# Interface changes in a nanobody against a Pectobacterium RHS repeat domain-containing protein

Target sequence: NRWQWWLDADGRVIRERDMAGTETHYGYDEDGHGITVRNGEGETRHFLYDGRGLLIKETAPDDTLHYRYDAAGRLTEV

Starting nanobody, numbered sequentially rather than by an antibody scheme: DVQLQASGGGSVQAGGSLRLSCVASQNIRRFPILGWYRQVPGSQRERVALIIGREIEYAGSVEGRFTISRDNAKNSIYLQMNNLKPEDSAVYYCRAMGRRQYWGQGTQVTVSS

This is the structural model for those sequences.
Amino acid sequence: NRWQWWLDADGRVIRERDMAGTETHYGYDEDGHGITVRNGEGETRHFLYDGRGLLIKETAPDDTLHYRYDAAGRLTEV
Amino acid sequence: DVQLQASGGGSVQAGGSLRLSCVASQNIRRFPILGWYRQVPGSQRERVALIIGREIEYAGSVEGRFTISRDNAKNSIYLQMNNLKPEDSAVYYCRAMGRRQYWGQGTQVTVSS
Repeated sequence: NRWQWWLDADGRVIRERDMAGTETHYGYDEDGHGITVRNGEGETRHFLYDGRGLLIKETAPDDTLHYRYDAAGRLTEV
Repeated sequence: DVQLQASGGGSVQAGGSLRLSCVASQNIRRFPILGWYRQVPGSQRERVALIIGREIEYAGSVEGRFTISRDNAKNSIYLQMNNLKPEDSAVYYCRAMGRRQYWGQGTQVTVSS
């Protein structure tokens, strides 16, 4: 095998396969604020970003984390 | 755009340790996927370690010896490499990926027997 990656029409990575054949899949929300990652074991995580591009929420099957920031972009709450 | 600067490579005897650093020009909380890859001449680049949100994955060949970490305040990701072997010799590249992907320029690691 060889390391490979596939792009969508906008040039974003939607799939990659490492040299062991393990694949990671990436999804992107239409509005551009959400990213989904499915790992090689089939587990999916969701990431949500605010308008500044900062991570505000991470969701896994068993867990959800929220992140808050001040006006300067500094993390104030996890 | 995002710049990544990798450093910390060098020459070391087998059994030794090195710590790689990668400094981003922007807040690394922007990227759900952070990682280190490596490449020897004539081969494809291979995955070494990934951070996916709070999850960490390692290539089997480095598990137990290498540790990836991050310091959000310094916009940095690290790769601590212990018990180095000649097979670990490569150029190591950091990667940050979200809506776009970005690569560092690479740092050479050379392990002598």

All structures and binding effects described here are computed, and none has been measured.

## Alanine in place of Pro32, asparagine in place of Gly98

The binder's Pro32, in CDR1, rests on target Ile35, Phe47 and Tyr49, while Gly98, in CDR3, grazes target Tyr28 and Ile35. Computed binding is essentially unchanged, so the starting nanobody remains the working design. Ala32 keeps the Phe47 contact and makes a backbone hydrogen bond to Tyr49, which may offset the lost packing. Asn98 stays peripheral.

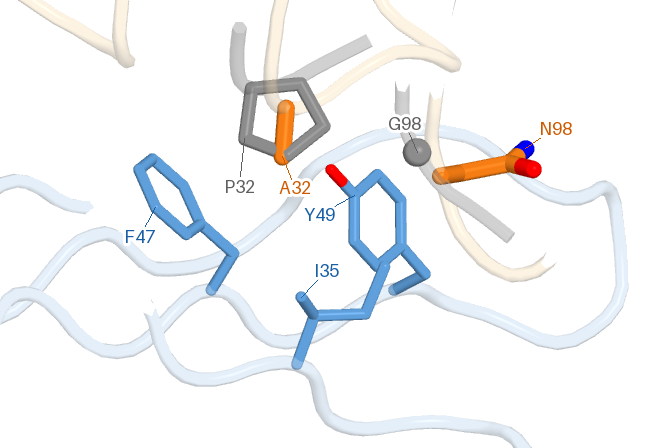
Alanine in place of Pro32 and asparagine in place of Gly98 near target Ile35, Phe47 and Tyr49, with old side chains gray, new ones orange and target residues blue. Only one of the repeated predictions is pictured each time, with dashes for its possible hydrogen bonds; only those that persist from model to model count as bonds in the text.

## Leucine in place of Ile52

Ile52, in the binder's CDR2, packs against target Val37 and Phe47. The change is expected neither to help nor to hurt and is not kept. Leucine, equally large and nonpolar, reaches both partners. Binder Ile33 loses target Val37, while binder Arg45 gains target Trp3.

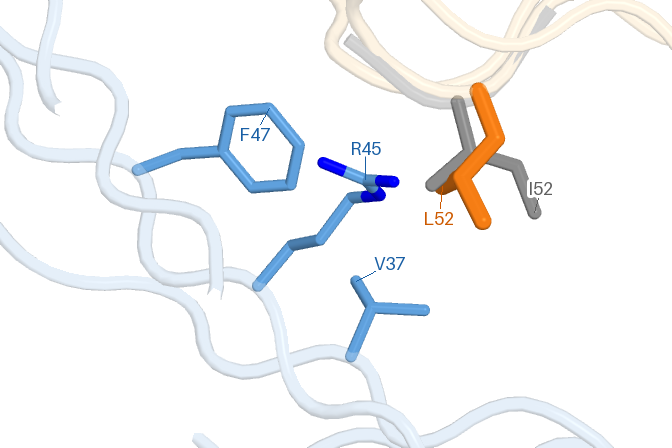
Leucine in place of Ile52, with target Val37, Arg45 and Phe47.

## Tryptophan in place of Phe31, threonine in place of Glu55

Binder Phe31 (CDR1) only brushes target Tyr49. Binder Glu55 (CDR2) forms a salt bridge with target Arg45 and a hydrogen bond to Asn39, but lies near the target's Glu43. The pair is predicted to stabilize the complex, and this mutant becomes the working design.

Trp31 remains marginal, and Thr55 keeps only packing on Arg45. Binder Gln44 and Gly98 gain hydrogen bonds to target Trp3 and Tyr28, respectively. Relief of repulsion from Glu43 may outweigh the lost salt bridge, although neither change is tested alone.

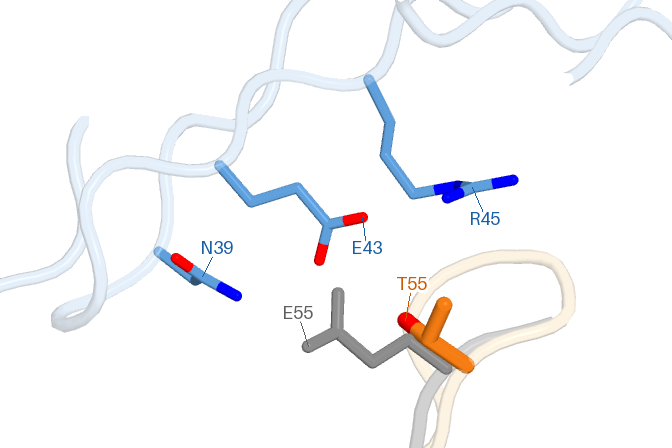
Threonine in place of Glu55, with target Asn39, Glu43 and Arg45.

## Arginine in place of Ile33

The binder's Ile33, in CDR1, lies on target Tyr26 and Val37. Computed binding goes down sharply, and the change is dropped. No reliable binding geometry emerges, plausibly because a long, charged side chain fits poorly on this largely nonpolar patch.

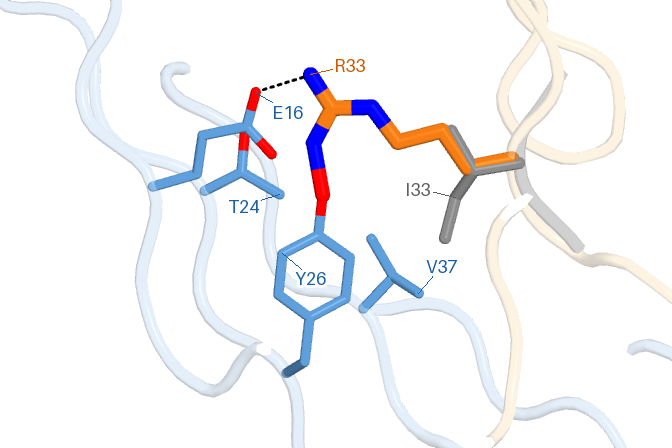
Arginine in place of Ile33, with target Glu16, Thr24, Tyr26 and Val37.

## Leucine in place of Ile52, alongside Trp31 and Thr55

Binder Ile52 still contacts target Val37 and Phe47 in the working design. In this background leucine is expected to hurt, so isoleucine stays. Leu52 retains both partners, but binder Ile33 again loses Val37, and binder Arg99 loses target Tyr28. The contacts do not clearly explain why the same change was neutral earlier.

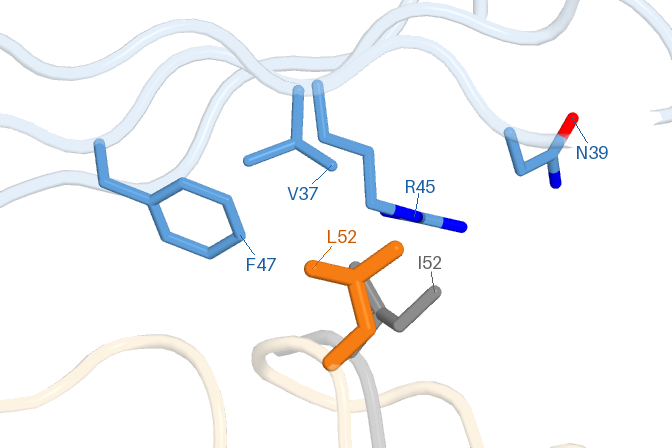
Leucine in place of Ile52, with target Val37, Asn39, Arg45 and Phe47.

## Lysine in place of Arg29, asparagine in place of Gln101

Binder Arg29 (CDR1) lies across target Tyr67, Tyr69 and Leu75, whereas binder Gln101 (CDR3) hardly reaches target Trp5 and Val13. These changes are predicted to destabilize the complex severely and are discarded. The mutant cannot be placed with confidence. Lysine keeps the charge but lacks arginine's flat end group, which may matter against aromatic rings, though Asn101 could also contribute.

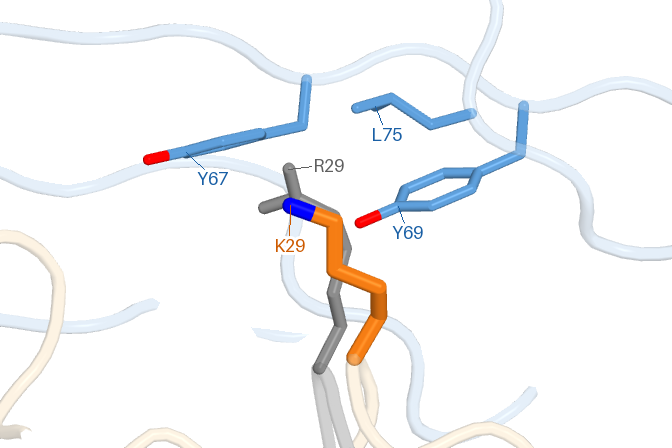
Lysine in place of Arg29, with target Tyr67, Tyr69 and Leu75.

## Proline in place of Met97, leucine in place of Arg100

In the binder's CDR3, Met97 touches target Val13 and Tyr26, and Arg100 has no lasting partner. Computed binding goes up, and both changes enter the working design.

The nanobody shifts on the target. Pro97 keeps Tyr26, Leu100 settles on target Trp5, Leu7 and Val13, and binder Pro32 trades target Ile35 for Tyr49 and Leu55. Proline may restrain the loop, and leucine suits its nonpolar neighbors, but this mutant cannot separate the two effects.

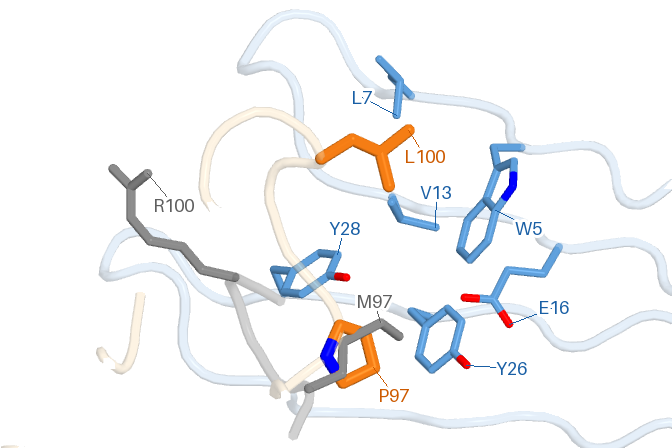
Proline in place of Met97 and leucine in place of Arg100, with target Trp5, Leu7, Val13 and Tyr26.

## Alanine in place of Ile33, serine in place of Pro97

Binder Ile33 now contacts target Gly34, Val37 and Phe47, and binder Pro97 sits on target Tyr26. The mutant is expected to hurt greatly and is set aside. Ala33 merely grazes Tyr26, Ser97 still touches it, and the nanobody shifts, with binder Pro32 leaving target Tyr49 and Leu55. Lost nonpolar bulk, a looser CDR3 or both could be responsible.

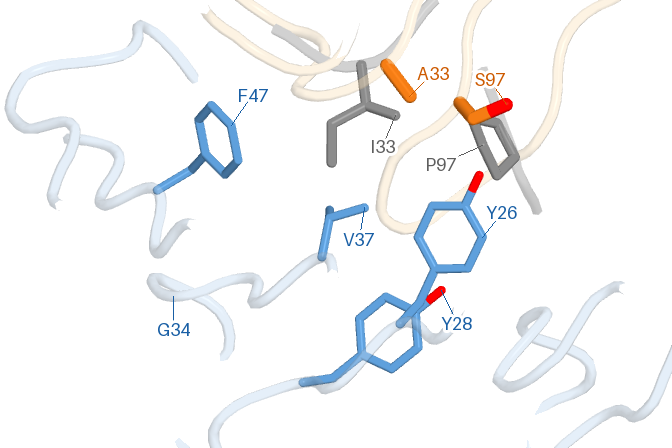
Alanine in place of Ile33 and serine in place of Pro97, with target Tyr26, Gly34, Val37 and Phe47.

## Tyrosine in place of Arg29

At this stage binder Arg29 touches target Tyr69 and Leu75. Tyrosine is predicted to stabilize the complex strongly and joins the working design.

Tyr29 covers target Tyr67 as well as Tyr69 and Leu75, and its backbone hydrogen-bonds to that of target Leu55. Binder Tyr37 also gains a hydrogen bond to target Glu16. A rigid ring probably matches this aromatic and aliphatic cluster better than a flexible, charged chain does.

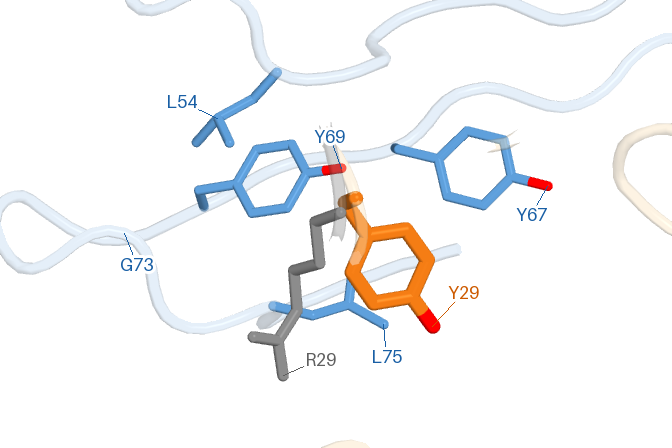
Tyrosine in place of Arg29, with target Leu54, Tyr67, Tyr69, Gly73 and Leu75.

## Valine in place of Ile52, histidine in place of Gly53

In CDR2, binder Ile52 packs against target Val37, Arg45 and Phe47, and binder Gly53 skims target Phe47 and Glu58. Computed binding goes down steeply, and neither change is retained. No dependable complex is modelled. Valine may underfill the site, or histidine may crowd a loop position that favors glycine.

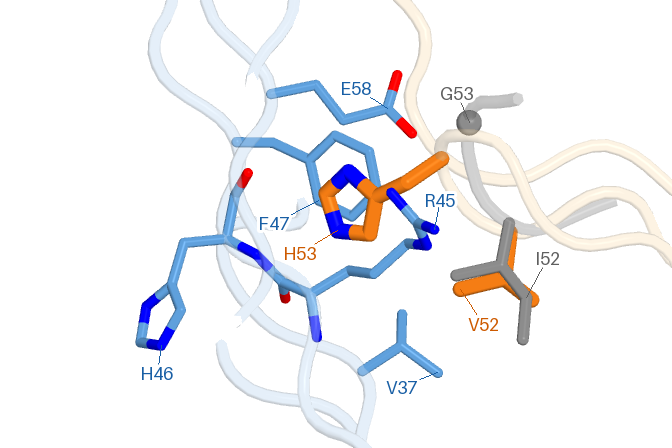
Valine in place of Ile52 and histidine in place of Gly53, overlaid on the earlier design's pose, with target Val37, Arg45, Phe47 and Glu58.

## Valine in place of Pro32, tryptophan in place of Ile52

Binder Pro32 contacts target Phe47, Tyr49 and Leu55, and binder Ile52 contacts target Val37, Arg45 and Phe47. A large predicted destabilization rules this mutant out.

Val32 keeps proline's partners, and Trp52 spreads onto target Asn39, Glu43 and Thr44. Binder Arg54, however, loses packing on target Glu58 and Asp63. The bulky ring may displace its neighbors, or valine may alter CDR1; either way, a broader footprint does not ensure better predicted binding.

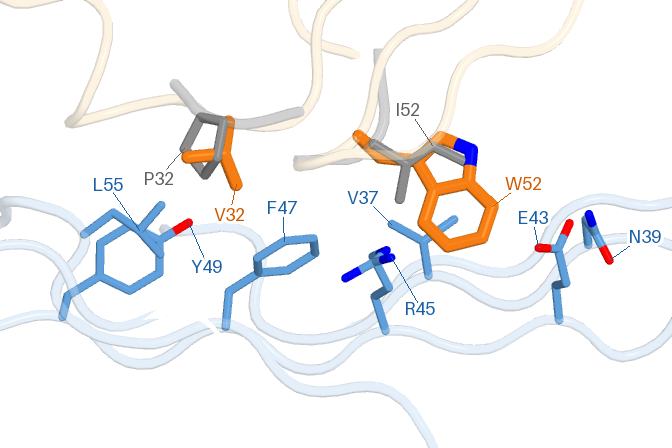
Tryptophan in place of Ile52 and valine in place of Pro32, with target Val37, Asn39, Glu43, Arg45, Phe47, Tyr49 and Leu55.

## Alanine in place of Leu100

Binder Leu100 lies on target Trp5, Leu7 and Val13. Computed binding holds about level, and the working design keeps leucine. Ala100 only brushes target Gly11, so leucine's packing appears dispensable. The earlier gain may therefore owe more to Pro97 or to the removal of Arg100.

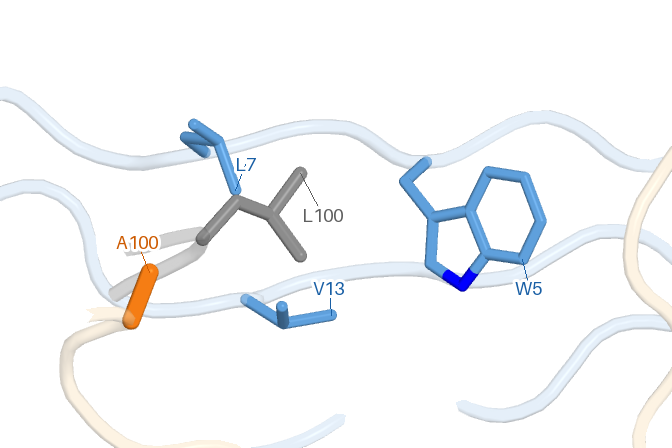
Alanine in place of Leu100, with target Trp5, Leu7 and Val13.

## Asparagine in place of Glu57, arginine in place of Gly98

Binder Glu57 (CDR2) hydrogen-bonds to target Asn39, and binder Gly98 lies at the fringe of target Arg12, Val13 and Tyr28. Together the changes are expected to hurt badly, and they are rejected. The mutant's placement is uncertain. Asparagine may be too short to reach Asn39, while arginine would bring bulk and like charge near Arg12.

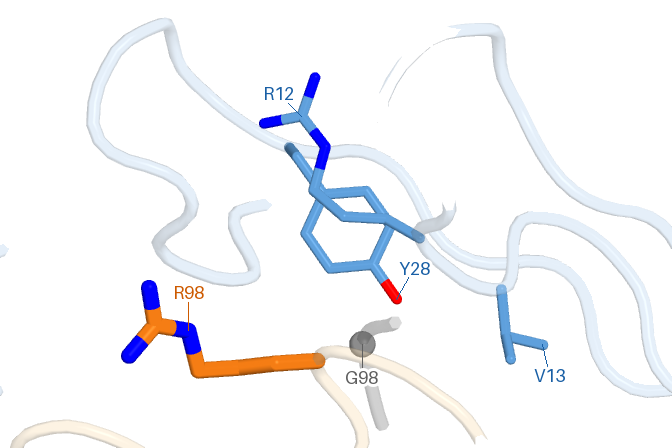
Arginine in place of Gly98, with target Arg12, Val13 and Tyr28.

## Glutamate in place of Thr55, methionine in place of Pro97

Both changes restore starting residues, where binder Thr55 now grazes target Arg45 and binder Pro97 touches target Tyr26. Computed binding goes down markedly, so the working design stands.

Glu55 recovers its salt bridge with Arg45, along with its proximity to target Glu43, and Met97 regains target Val13. Meanwhile binder Pro32 loses target Leu55, and binder Ile33 loses target Gly34 and Phe47. Renewed repulsion or poorer seating of CDR1 may cost more than the restored contacts return.

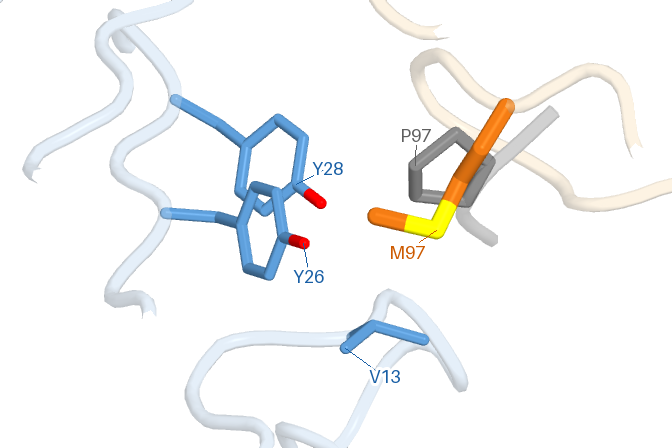
Methionine in place of Pro97, with target Val13, Tyr26 and Tyr28.

## Tyrosine in place of Arg30

Binder Arg30 (CDR1) hydrogen-bonds to the backbone of target Arg52. The change is predicted to destabilize the complex substantially and is not adopted.

Tyr30 instead packs on target Leu54 and Tyr69 and bonds to the Gly73 backbone. Binder Asn27 loses its own contacts with Leu54 and Gly73, and binder Tyr29 loses its backbone bond to target Leu55. The new ring seems to take over a site that its neighbor already served.

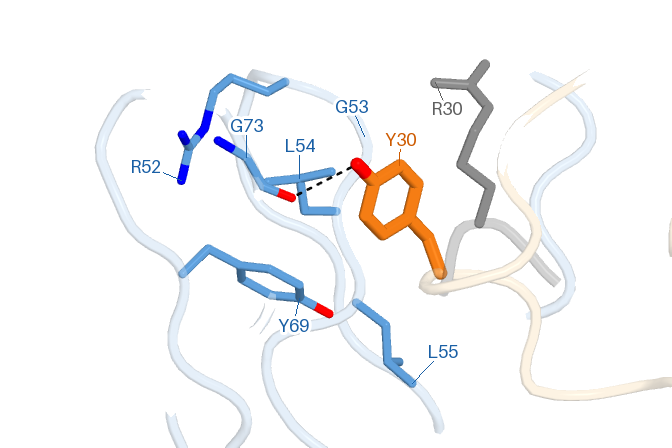
Tyrosine in place of Arg30, with target Arg52, Leu54, Leu55, Tyr69 and Gly73.

## Methionine in place of Ile33

Binder Ile33 sits among target Tyr26, Gly34, Val37 and Phe47. Methionine is expected to hurt and is left out. It keeps the other partners but misses Phe47, suggesting that this site prefers a compact, branched shape as well as nonpolar character.

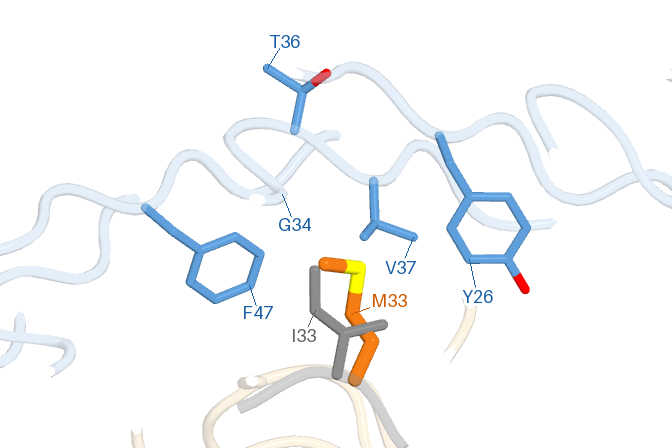
Methionine in place of Ile33, with target Tyr26, Gly34, Val37 and Phe47.

## Glutamine in place of Arg54, aspartate in place of Glu57

Binder Arg54 (CDR2) forms a salt bridge with target Asp63, makes a backbone hydrogen bond to Glu58 and packs on Arg45 and Leu65. Binder Glu57 bonds to target Asn39. Computed binding goes down heavily, and the pair is discarded.

Gln54 keeps the backbone bond and gains a hydrogen bond to target Tyr67, but cannot replace the salt bridge. The shorter Asp57 finds no steady partner, and binder Tyr29 slips off Tyr67. Lost charge and lost reach are both plausible causes.

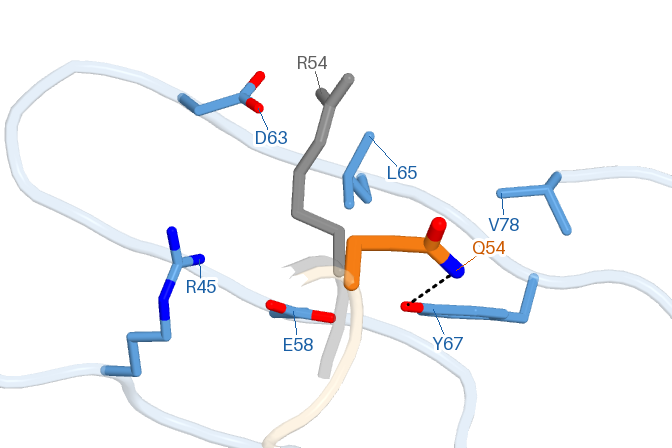
Glutamine in place of Arg54, with target Arg45, Glu58, Asp63, Leu65 and Tyr67.

## Asparagine in place of Tyr29, valine in place of Pro97

Binder Tyr29 spans target Tyr67, Tyr69 and Leu75, and binder Pro97 rests on target Tyr26. This mutant is predicted to destabilize the complex considerably and is not pursued. Asn29 preserves the backbone bond to target Leu55 but packs only on Tyr69, while Val97 still meets Tyr26. That bond alone seems insufficient, although losing proline may share the blame with losing the ring.

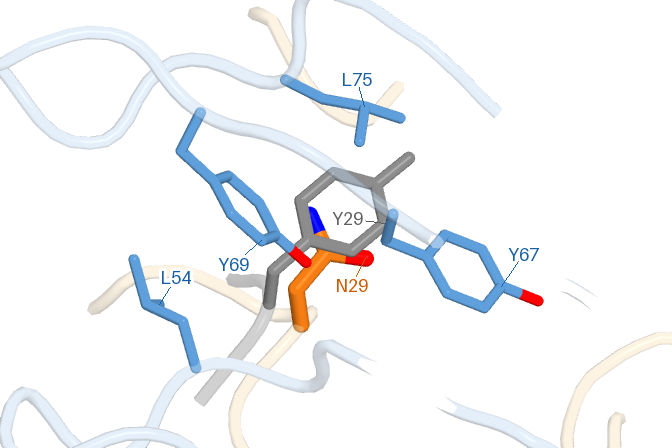
Asparagine in place of Tyr29, with target Leu54, Tyr67, Tyr69 and Leu75.

## Leucine in place of Pro32, lysine in place of Arg99

Binder Pro32 nestles against target Phe47, Tyr49 and Leu55, while binder Arg99 (CDR3) has no consistent contact. The changes are expected to hurt severely and are not kept. With no credible pose to inspect, the cause is uncertain, but leucine may be too large where alanine was earlier tolerated.

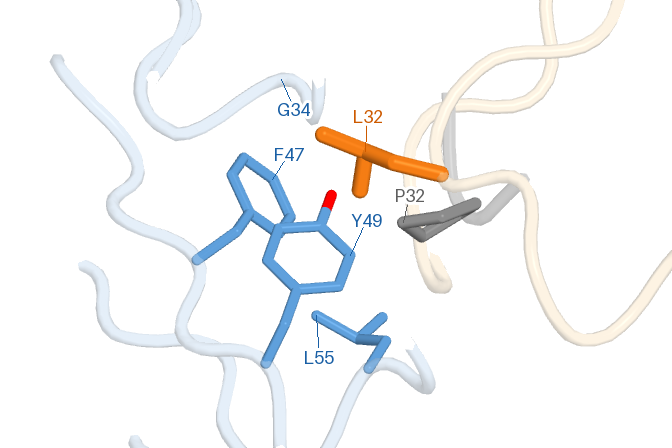
Leucine in place of Pro32, with target Gly34, Phe47, Tyr49 and Leu55.

## The final design and what the target favors

The best design carries Tyr29, Trp31, Thr55, Pro97 and Leu100. Its interface is modelled with confidence, and its computed binding is far above that of the starting nanobody.

Final sequence: DVQLQASGGGSVQAGGSLRLSCVASQNIYRWPILGWYRQVPGSQRERVALIIGRTIEYAGSVEGRFTISRDNAKNSIYLQMNNLKPEDSAVYYCRAPGRLQYWGQGTQVTVSS

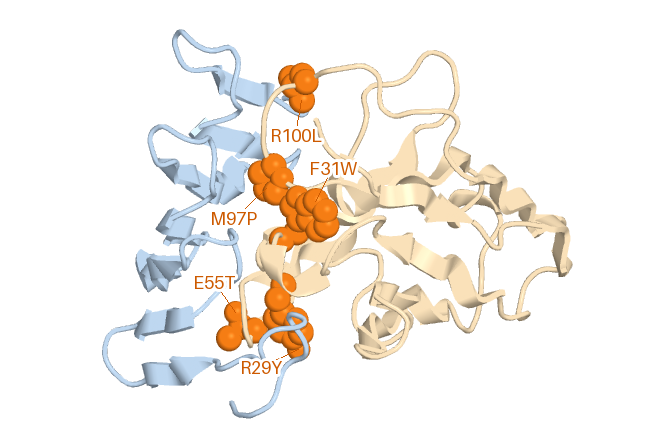
The whole final complex, with the target pale blue, the binder pale orange and side chains that differ from the start shown as orange spheres.

The predictions favor close-fitting ring and nonpolar side chains across the target's strands. The clearest gain comes from tyrosine at binder position 29, against target Tyr67, Tyr69 and Leu75. Isoleucine is preferred at binder positions 33 and 52, around target Val37 and Phe47. Small residues appear to suit position 32 and proline position 97, on evidence from paired changes, while position 100 accepts leucine or alanine.

Among polar contacts, the predictions favor keeping binder Arg30 on the target's Arg52 backbone and, less certainly, binder Arg54 at target Asp63 and binder Glu57 at target Asn39. The framework also contributes in the model, with binder Tyr37 and Arg47 engaging target Glu16. A neutral residue appears preferable at binder position 55, near target Glu43.

The predictions disfavor arginine or methionine at binder position 33 and tyrosine at position 30. Mutants that include bulky residues at positions 32, 52, 53 or 98 also fare poorly. Added contacts deserve caution wherever they displace those of a neighboring residue.